The binder covers a largely helical surface of the ATP-dependent Clp protease adapter protein ClpS from Gammaproteobacteria. A hydrophobic patch bordered by acidic side chains lies at one end of this surface, a histidine near the middle, and a group of asparagines and tyrosines at the other end.

The ClpS sequence is: MRHANADQNASTSIVGTVGVPTGSAASDDDAEGSIVVKERPADPEVKPPPMFKVVLLNDDYTPQGFVVHVLMKFFYMDFDKAERLMLMVHTTGSAVIAIYPRDIAETKSEQVNHYAQENNYPLKSAVEQTDED

The starting design, a 91-residue minibinder, is: PGEEERVVRMFLRMLNAMEGNFFMLLLIIRRALRARRARRLAKNGGKKSEEEAVEEIEREERKVYSLAIRIYDLFQEQERRLGRRGERRRQ

Computed backbone of the complex, before any changes:
Amino acid sequence: MRHANADQNASTSIVGTVGVPTGSAASDDDAEGSIVVKERPADPEVKPPPMFKVVLLNDDYTPQGFVVHVLMKFFYMDFDKAERLMLMVHTTGSAVIAIYPRDIAETKSEQVNHYAQENNYPLKSAVEQTDED
Amino acid sequence: PGEEERVVRMFLRMLNAMEGNFFMLLLIIRRALRARRARRLAKNGGKKSEEEAVEEIEREERKVYSLAIRIYDLFQEQERRLGRRGERRRQ
Repeated sequence: MRHANADQNASTSIVGTVGVPTGSAASDDDAEGSIVVKERPADPEVKPPPMFKVVLLNDDYTPQGFVVHVLMKFFYMDFDKAERLMLMVHTTGSAVIAIYPRDIAETKSEQVNHYAQENNYPLKSAVEQTDED
Repeated sequence: PGEEERVVRMFLRMLNAMEGNFFMLLLIIRRALRARRARRLAKNGGKKSEEEAVEEIEREERKVYSLAIRIYDLFQEQERRLGRRGERRRQ
């Protein structure tokens, strides 16, 4: 798809007017914290969005190396963590891999399921809302 | 530059020798990296803070694992094109 939004148009070089966001951002708060989103704690007066778990499900056919590969590729885990989670999925039937806002959790889960399907493995992930409101 | 190419060839040869067993490749890589880390920290000898030395080493290790992940991606893509994934001998 065209990433032809503002940053594709190099000829529009708006660098000189950077001091004022063009208002195309979804919210002005994003303009202030856009470079370091995960470092800024939520304002106590703002309710955090509902968080969702990405849960990986065990099966008897997907190779352990593929599971570890998925964890490292899509969730950026180091090998030690990926190994532990793969073993947990194997021994307990499932494991929570990560927690994200809904859209991100759904995107990550879809990436996992699609990648497994492309490789003809039955590996599946699911998205579950957390109990923490 | 030429170092990265040598590592790629080595990982591919190892992966082929292990019939695509990525978990085993990762175990071998981890052992090698742990031995390298031990040697690097012994030689650090107060030259840098221990935190700085560890951070540098970990950055390099992440690069090696990233390379392994990309190589496995290529291996799987090649296997898909050849239709060899339908024959599974591992269980």

All structures and outcomes here are computed rather than measured, with the effect of each mutation inferred from how a structure prediction model rates the interface. The binder meets ClpS through its second and third helices and the loop that follows them. Each mutant is made from, and compared with, the working design, meaning the best sequence up to that point. Mutated positions always belong to the binder, and their partners are marked as target or ClpS residues.

Mutant 1 combines Ile69→Met and Tyr72→Gln in helix 3. In the starting design both residues lie against target His69, and Ile69 also hydrogen-bonds to it through the backbone and touches target Met72. The mutant is predicted to bind much more weakly. No reliable complex emerges, so new contacts cannot be assigned. Two flexible side chains may enclose the histidine less well than a branched one and a ring.

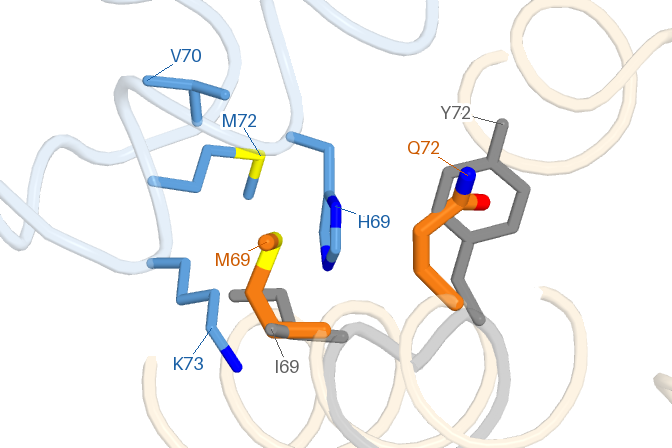
Ile69→Met and Tyr72→Gln are overlaid on the earlier pose, with old side chains in gray, new ones in orange, and target His69, Val70, Met72 and Lys73 in blue. In every panel, a dashed line is a polar contact in that particular model; a bond that most other predictions lack is treated as absent in the text.

Mutant 2 carries Arg30→His in helix 2 and Arg90→Ala in the loop. Arg30 rests on target Phe79 and forms salt bridges with target Asp80 and Glu83, whereas Arg90 has no consistent partner. Together the mutations are predicted to diminish binding sharply, and the binder's placement becomes uncertain. Position 30 is the likelier cause, since a short, mostly neutral histidine is poorly suited to bridging two carboxylates.

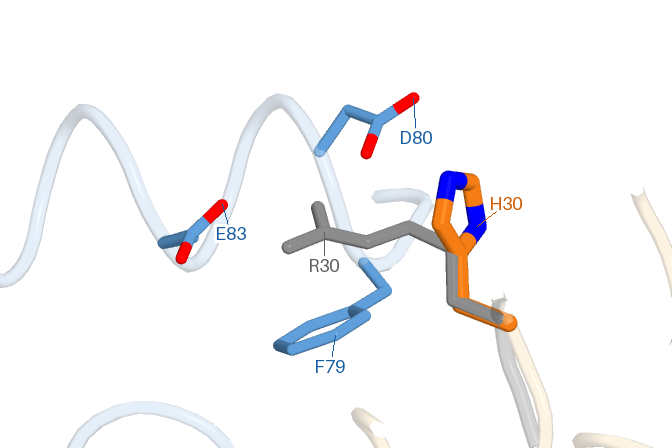
Arg30→His is overlaid on the earlier pose beside target Phe79, Asp80 and Glu83.

Mutant 3 introduces Leu27→Phe and Arg34→Tyr in helix 2 and Arg85→His in the loop. Leu27 touches ClpS Phe79, Arg34 pairs with ClpS Asp80, and Arg85 lies against and hydrogen-bonds to ClpS Asn119 and Tyr121. This sequence is predicted to bind far more weakly, with no dependable bound arrangement. Loss of the arginines' polar contacts or crowding by the new rings could be responsible.

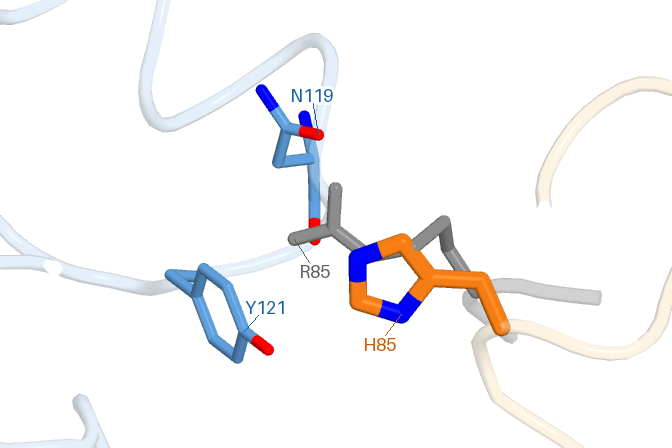
Arg85→His is shown with target Asn119 and Tyr121.

In mutant 4, the mutations are Phe23→Trp in helix 2, Asp73→Lys in helix 3 and Arg88→Tyr in the loop. Phe23 contacts target Val68, Phe79, Glu83 and Met86, and Arg88 touches target Tyr121. Asp73 hydrogen-bonds to target His69 and Tyr115 and forms a salt bridge with target Lys73. Predicted binding is greatly diminished, and the geometry is unresolved. Placing a lysine opposite a lysine probably turns attraction into repulsion, although the bulky tryptophan may also interfere.

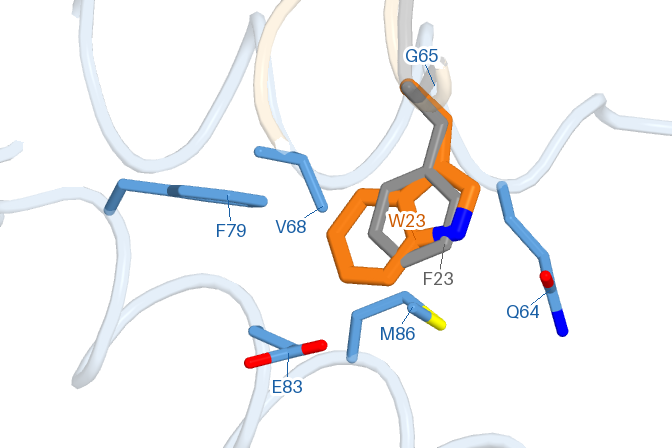
Phe23→Trp is superimposed on the earlier pose among target residues including Val68, Phe79, Glu83 and Met86.

Mutant 5 joins Tyr65→Leu in helix 3 with Arg85→Pro and Arg88→Ile. Tyr65 covers target Met72 and Phe79, both arginines touch target Tyr121, and Arg85 also engages target Asn119. The combination is predicted to bind much more weakly and cannot be placed with confidence. Leucine may cover the hydrophobic patch less fully, and proline may restrict the loop.

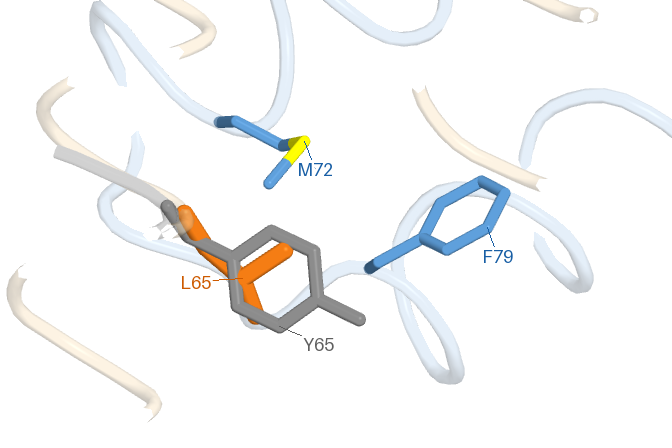
Tyr65→Leu is overlaid on the earlier pose next to target Met72 and Phe79.

Mutant 6 pairs Asp73→His with Gln91→Trp. Asp73 links ClpS His69, Lys73 and Tyr115, while the terminal Gln91 makes no lasting contact. The pair is predicted to diminish binding severely. There is no trustworthy structure to inspect, but the simplest inference is that this site prefers a carboxylate, which can both accept hydrogen bonds and balance the lysine's charge.

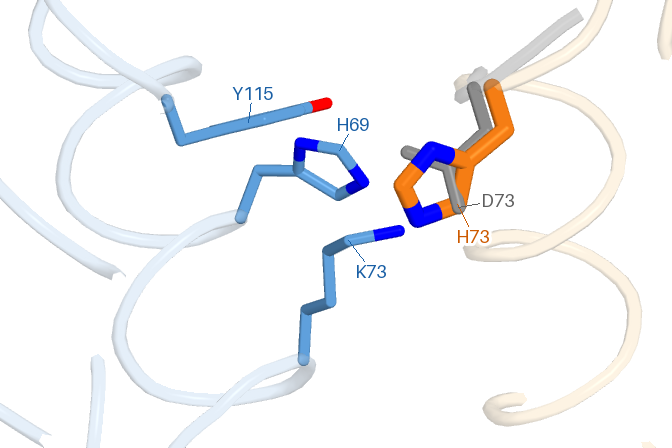
Asp73→His is superimposed on the earlier pose with target His69, Lys73 and Tyr115.

Mutant 7 contains Leu26→Ala in helix 2, together with Tyr72→Gln and Asp73→Ser. Leu26 sits against target Met72 and Phe79, and the other two meet target His69, with Asp73 also reaching target Lys73 and Tyr115. It is predicted to bind far more weakly, and its contacts are undefined. Serine cannot supply the salt bridge, which plausibly contributes, though the three effects cannot be separated.

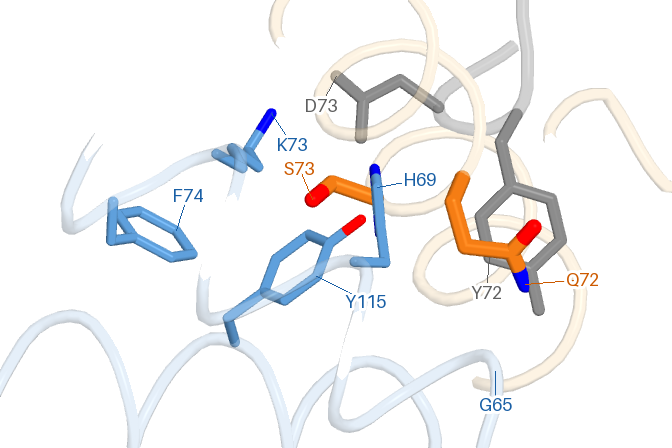
Asp73→Ser and Tyr72→Gln are overlaid on the earlier pose near target His69, Lys73 and Tyr115.

Mutant 8 carries Phe23→Leu and Lys43→Ala in helix 2 and Gln76→Leu in helix 3. Phe23 touches target Val68, Phe79, Glu83 and Met86, and Lys43 has no regular partner. Gln76 rests on target Phe66 and hydrogen-bonds to target His69 and Tyr115. The mutant is predicted to bind much more tightly, and all three mutations enter the working design.

Leu23 touches only target Phe79, Ala43 stays out of the interface, and Leu76 nestles against target Phe66, Tyr115 and Asn119. Binder Tyr72 and Arg80 gain contacts with target Phe66 and Glu118, respectively. A nonpolar side chain may suit the aromatic surroundings of position 76 better than an amide, and a smaller residue at 23 may let the helices settle, but neither is tested alone.

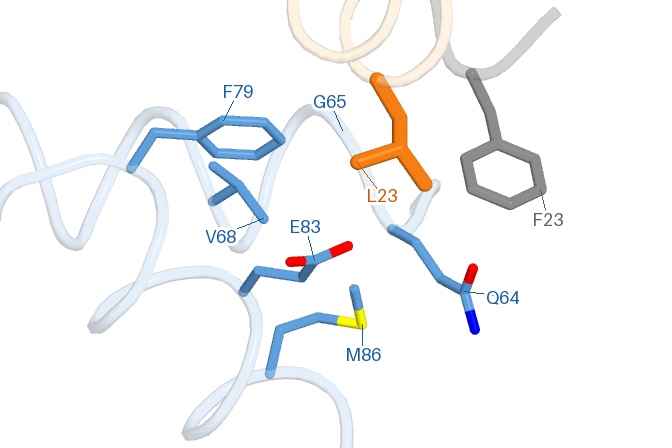
Phe23→Leu is shown among target residues including Val68, Phe79, Glu83 and Met86.

Mutant 9 applies Leu26→Phe, Arg30→Val and Leu76→Tyr to this new background. Here Leu26 and Arg30 touch ClpS Phe79, Arg30 bridges ClpS Asp80 and Glu83, and Leu76 meets ClpS Phe66, Tyr115 and Asn119. These changes are predicted to diminish binding greatly, leaving no credible docking. Valine forfeits the charge pairing, and the two rings may be too large for the spaces that leucine fills.

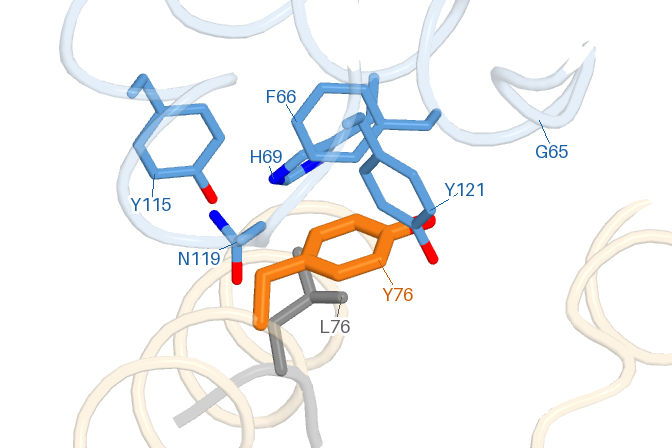
Leu76→Tyr is overlaid on the earlier pose near target Phe66, His69, Tyr115 and Asn119.

Mutant 10 combines Phe22→Tyr in helix 2 with Tyr72→Trp. Phe22 lies over target Gly65 and His69, and Tyr72 over target Phe66 and His69. The resulting protein is predicted to bind much more weakly. Tyr22 keeps the same partners, but Trp72 retains only the histidine, and binder Arg80 no longer leans on target Glu118. Larger rings might nudge helix 3 outward, although these modest contact changes do not fully explain so large an effect.

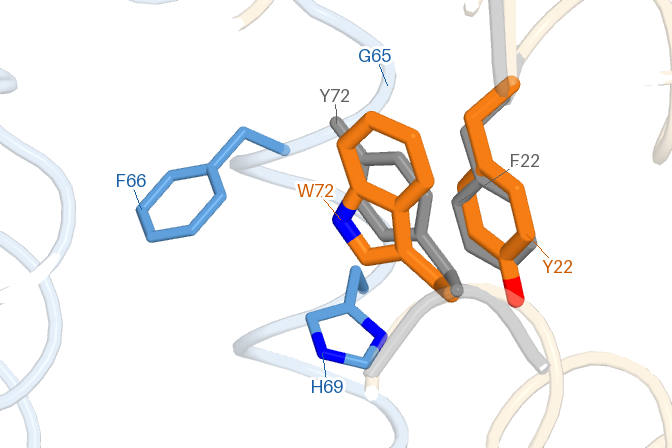
Tyr72→Trp and Phe22→Tyr appear with target Gly65, Phe66 and His69, with the old binder laid onto the new pose.

Mutant 11 comprises Leu26→Ile, Ile69→Trp and Leu76→Ile. Leu26 touches target Phe79, Ile69 touches target Met72, and Leu76 contacts target Phe66, Tyr115 and Asn119. Binding is predicted to be strongly diminished, and the model settles on no clear orientation. All three replacements are hydrophobic, which points to shape, whether the bulk of tryptophan or the branching of isoleucine close to the helical backbone.

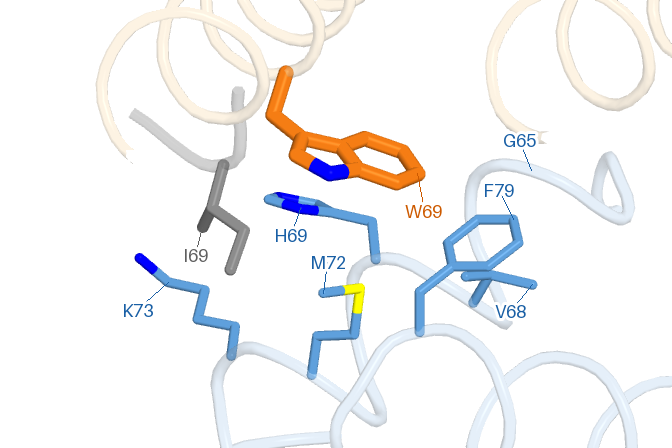
Ile69→Trp is shown with target residues including His69, Met72 and Lys73.

Mutant 12 introduces Ile71→Ala in helix 3 and Arg85→Ala in the loop. Neither residue holds a steady contact in the working design, where Arg85 has lost its original partners. The pair is predicted to boost binding, and both mutations are carried forward. Ala85 lies against target Asn119 and Asn120 and makes a backbone hydrogen bond to the latter, while binder Gly86 gains a backbone-to-backbone hydrogen bond with target Asn119. A small side chain probably lets the loop approach more closely, though an indirect contribution from Ala71 remains possible.

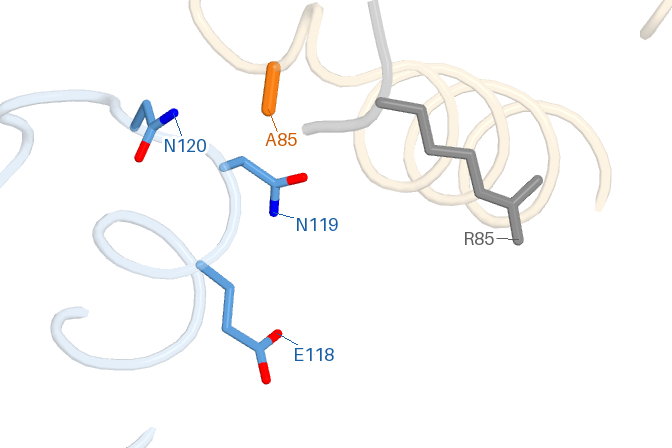
Arg85→Ala appears beside target Glu118, Asn119 and Asn120, with the old binder laid onto the new pose.

In mutant 13, Phe22→Thr and Tyr72→Val accompany Ala85→Glu. Both rings touch ClpS His69, with Phe22 also on ClpS Gly65 and Tyr72 on ClpS Phe66, while Ala85 adjoins ClpS Asn119 and Asn120. This mutant is predicted to bind more weakly. Thr22 keeps only the glycine contact, Val72 only the histidine, and Glu85 has no stable partner. The hydrogen bond from binder Gly86 to target Asn119 also disappears. New packing of binder Ile69 against target His69 and Lys73, and of binder Asp73 against that lysine, apparently fails to compensate.

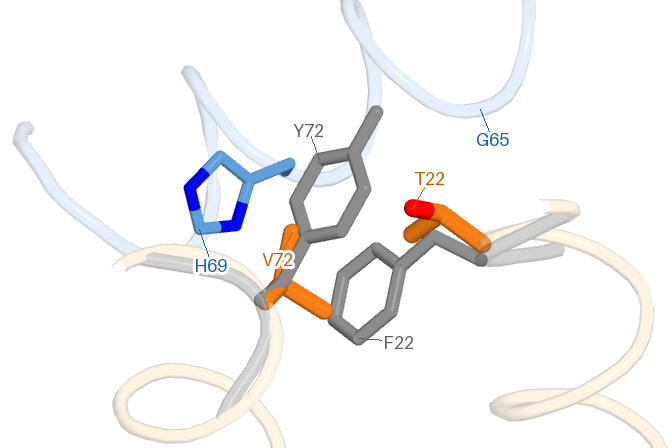
Phe22→Thr and Tyr72→Val appear with target Gly65 and His69, with the old binder superimposed on the new pose.

Mutant 14 pairs Phe22→Asn with Ile69→Trp, replacing the ring over target Gly65 and His69 and the side chain against target Met72. The mutations are predicted to diminish binding. Asn22 touches target Gly65 and hydrogen-bonds to its backbone, and Trp69 lies against target His69 and Lys73 instead of the methionine. Giving up that hydrophobic contact may be costly, as may burying a polar amide.

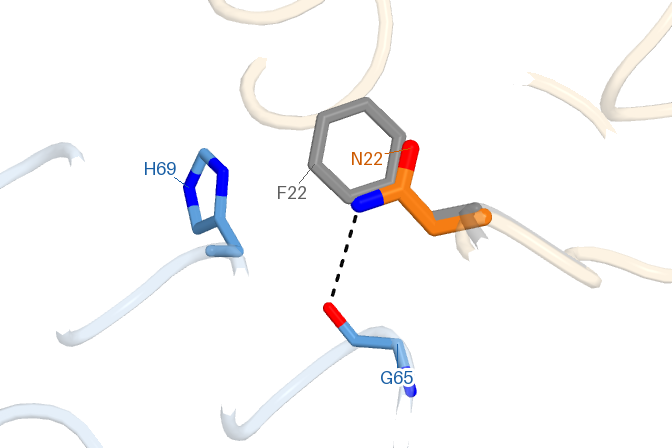
Phe22→Asn is shown with target Gly65 and His69.

Mutant 15 carries Leu26→Ala and Tyr72→Met. In the working design Leu26 now reaches target Val68, Met72 and Phe79, and Tyr72 touches target Phe66 and His69. Predicted binding is essentially unchanged, and the mutations are not retained. Ala26 still touches target Phe79, the new methionine touches target His69, and binder Ile69 adds contacts with target His69 and Lys73. This repacking may offset the lost surface.

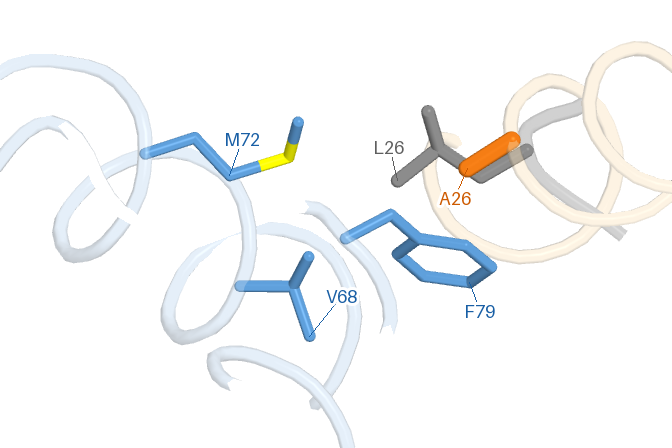
Leu26→Ala is shown with target Val68, Met72 and Phe79.

Mutant 16 combines Phe22→Leu and Arg30→Phe. Phe22 covers ClpS Gly65 and His69, while Arg30 lies along ClpS Phe79 and pairs with ClpS Asp80 and Glu83. It is predicted to bind more weakly. Both replacements preserve the packing partners, and binder Ile69 gains contact with target His69, but the salt bridges from position 30 vanish, as does that between binder Arg34 and target Asp80. Lost charge complementarity is therefore the likely cause.

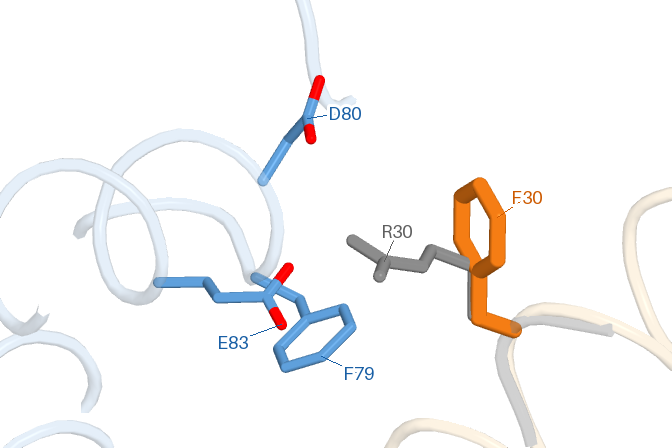
Arg30→Phe is shown with target Phe79, Asp80 and Glu83.

Mutant 17 contains Phe22→Ala, at the contact with target Gly65 and His69, and Ala85→Tyr, at the contact with target Asn119 and Asn120. It is predicted to bind about as tightly as the working design, which stays in place. Ala22 touches only the glycine, Tyr85 finds no consistent partner, and binder Gly86 loses its hydrogen bond to target Asn119. Binder Ile69 gains contacts with target His69 and Lys73. Similar changes accompany weaker predicted binding in mutant 13, so contacts alone do not explain this tolerance.

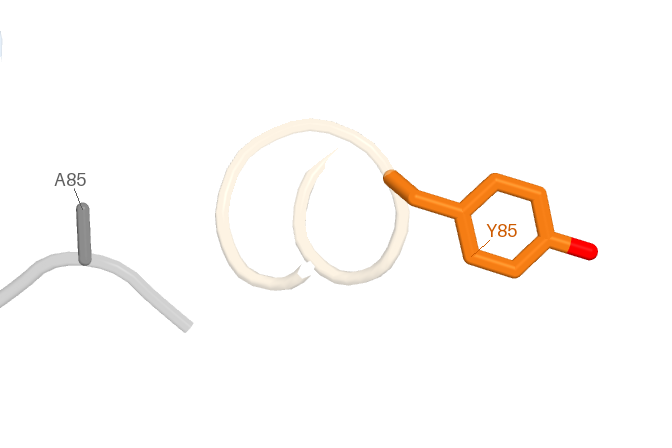
Ala85→Tyr is shown with the old binder laid onto the new pose and no target residue near enough to draw.

Mutant 18 introduces Arg34→Val in helix 2 with Ile69→Arg and Arg80→Leu in helix 3. Arg34 pairs with target Asp80, Ile69 touches target Met72, and Arg80 rests on target Glu118 while hydrogen-bonding to target Asn119. The set is predicted to diminish binding sharply, and no convincing complex results. The nonpolar replacements cannot make the arginines' polar contacts, and the new arginine may be repelled by nearby target Lys73.

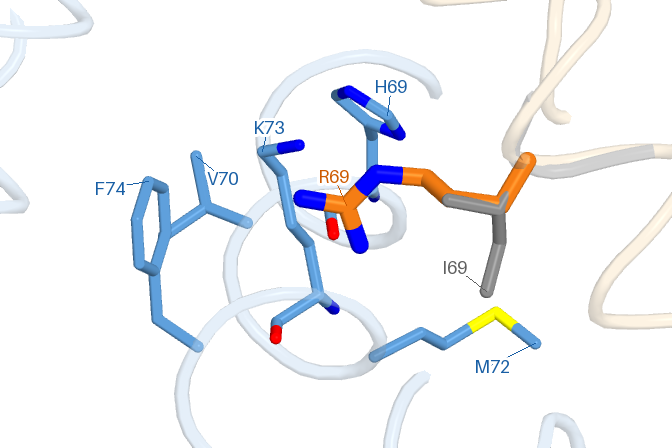
Ile69→Arg is overlaid on the earlier pose near target His69, Met72 and Lys73.

The best design overall is mutant 12, which differs from the start by Phe23→Leu, Lys43→Ala, Ile71→Ala, Gln76→Leu and Arg85→Ala. It is predicted to bind much more tightly than the starting design, and its interface is modelled with confidence.

Its sequence is: PGEEERVVRMFLRMLNAMEGNFLMLLLIIRRALRARRARRLAANGGKKSEEEAVEEIEREERKVYSLAIRAYDLFLEQERRLGRAGERRRQ

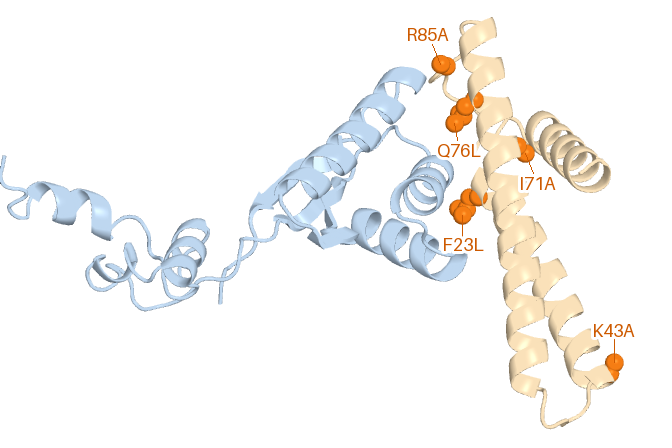
The whole final complex is shown with ClpS in pale blue, the binder in pale orange and the side chains that differ from the start as orange spheres.

Because every mutant changes several residues, preferences at single positions remain inferences. The predictions favor a binder that covers target Met72 and Phe79 with hydrophobic side chains, here Leu23, Leu26, Leu27, Tyr65 and Ile69, and meets the adjacent target Asp80 and Glu83 with the positive charges of Arg30 and Arg34. In the middle of the site, they favor aspartate at binder position 73, facing target His69, Lys73 and Tyr115, and leucine at 76, against target Phe66 and Tyr115. At the far end, binder Arg80 and the loop around a small residue at 85 engage target Asn119 and its neighbors.

Some positions have latitude, since alanine at 26 with methionine at 72, or alanine at 22 with tyrosine at 85, leaves predicted binding about level. The combinations to avoid, according to the predictions, are those that remove the charge at binder position 30, 34 or 73, put a bulky or positive side chain at 69, replace Leu76 with an aromatic or β-branched residue, or enlarge both rings at 22 and 72 beside target His69.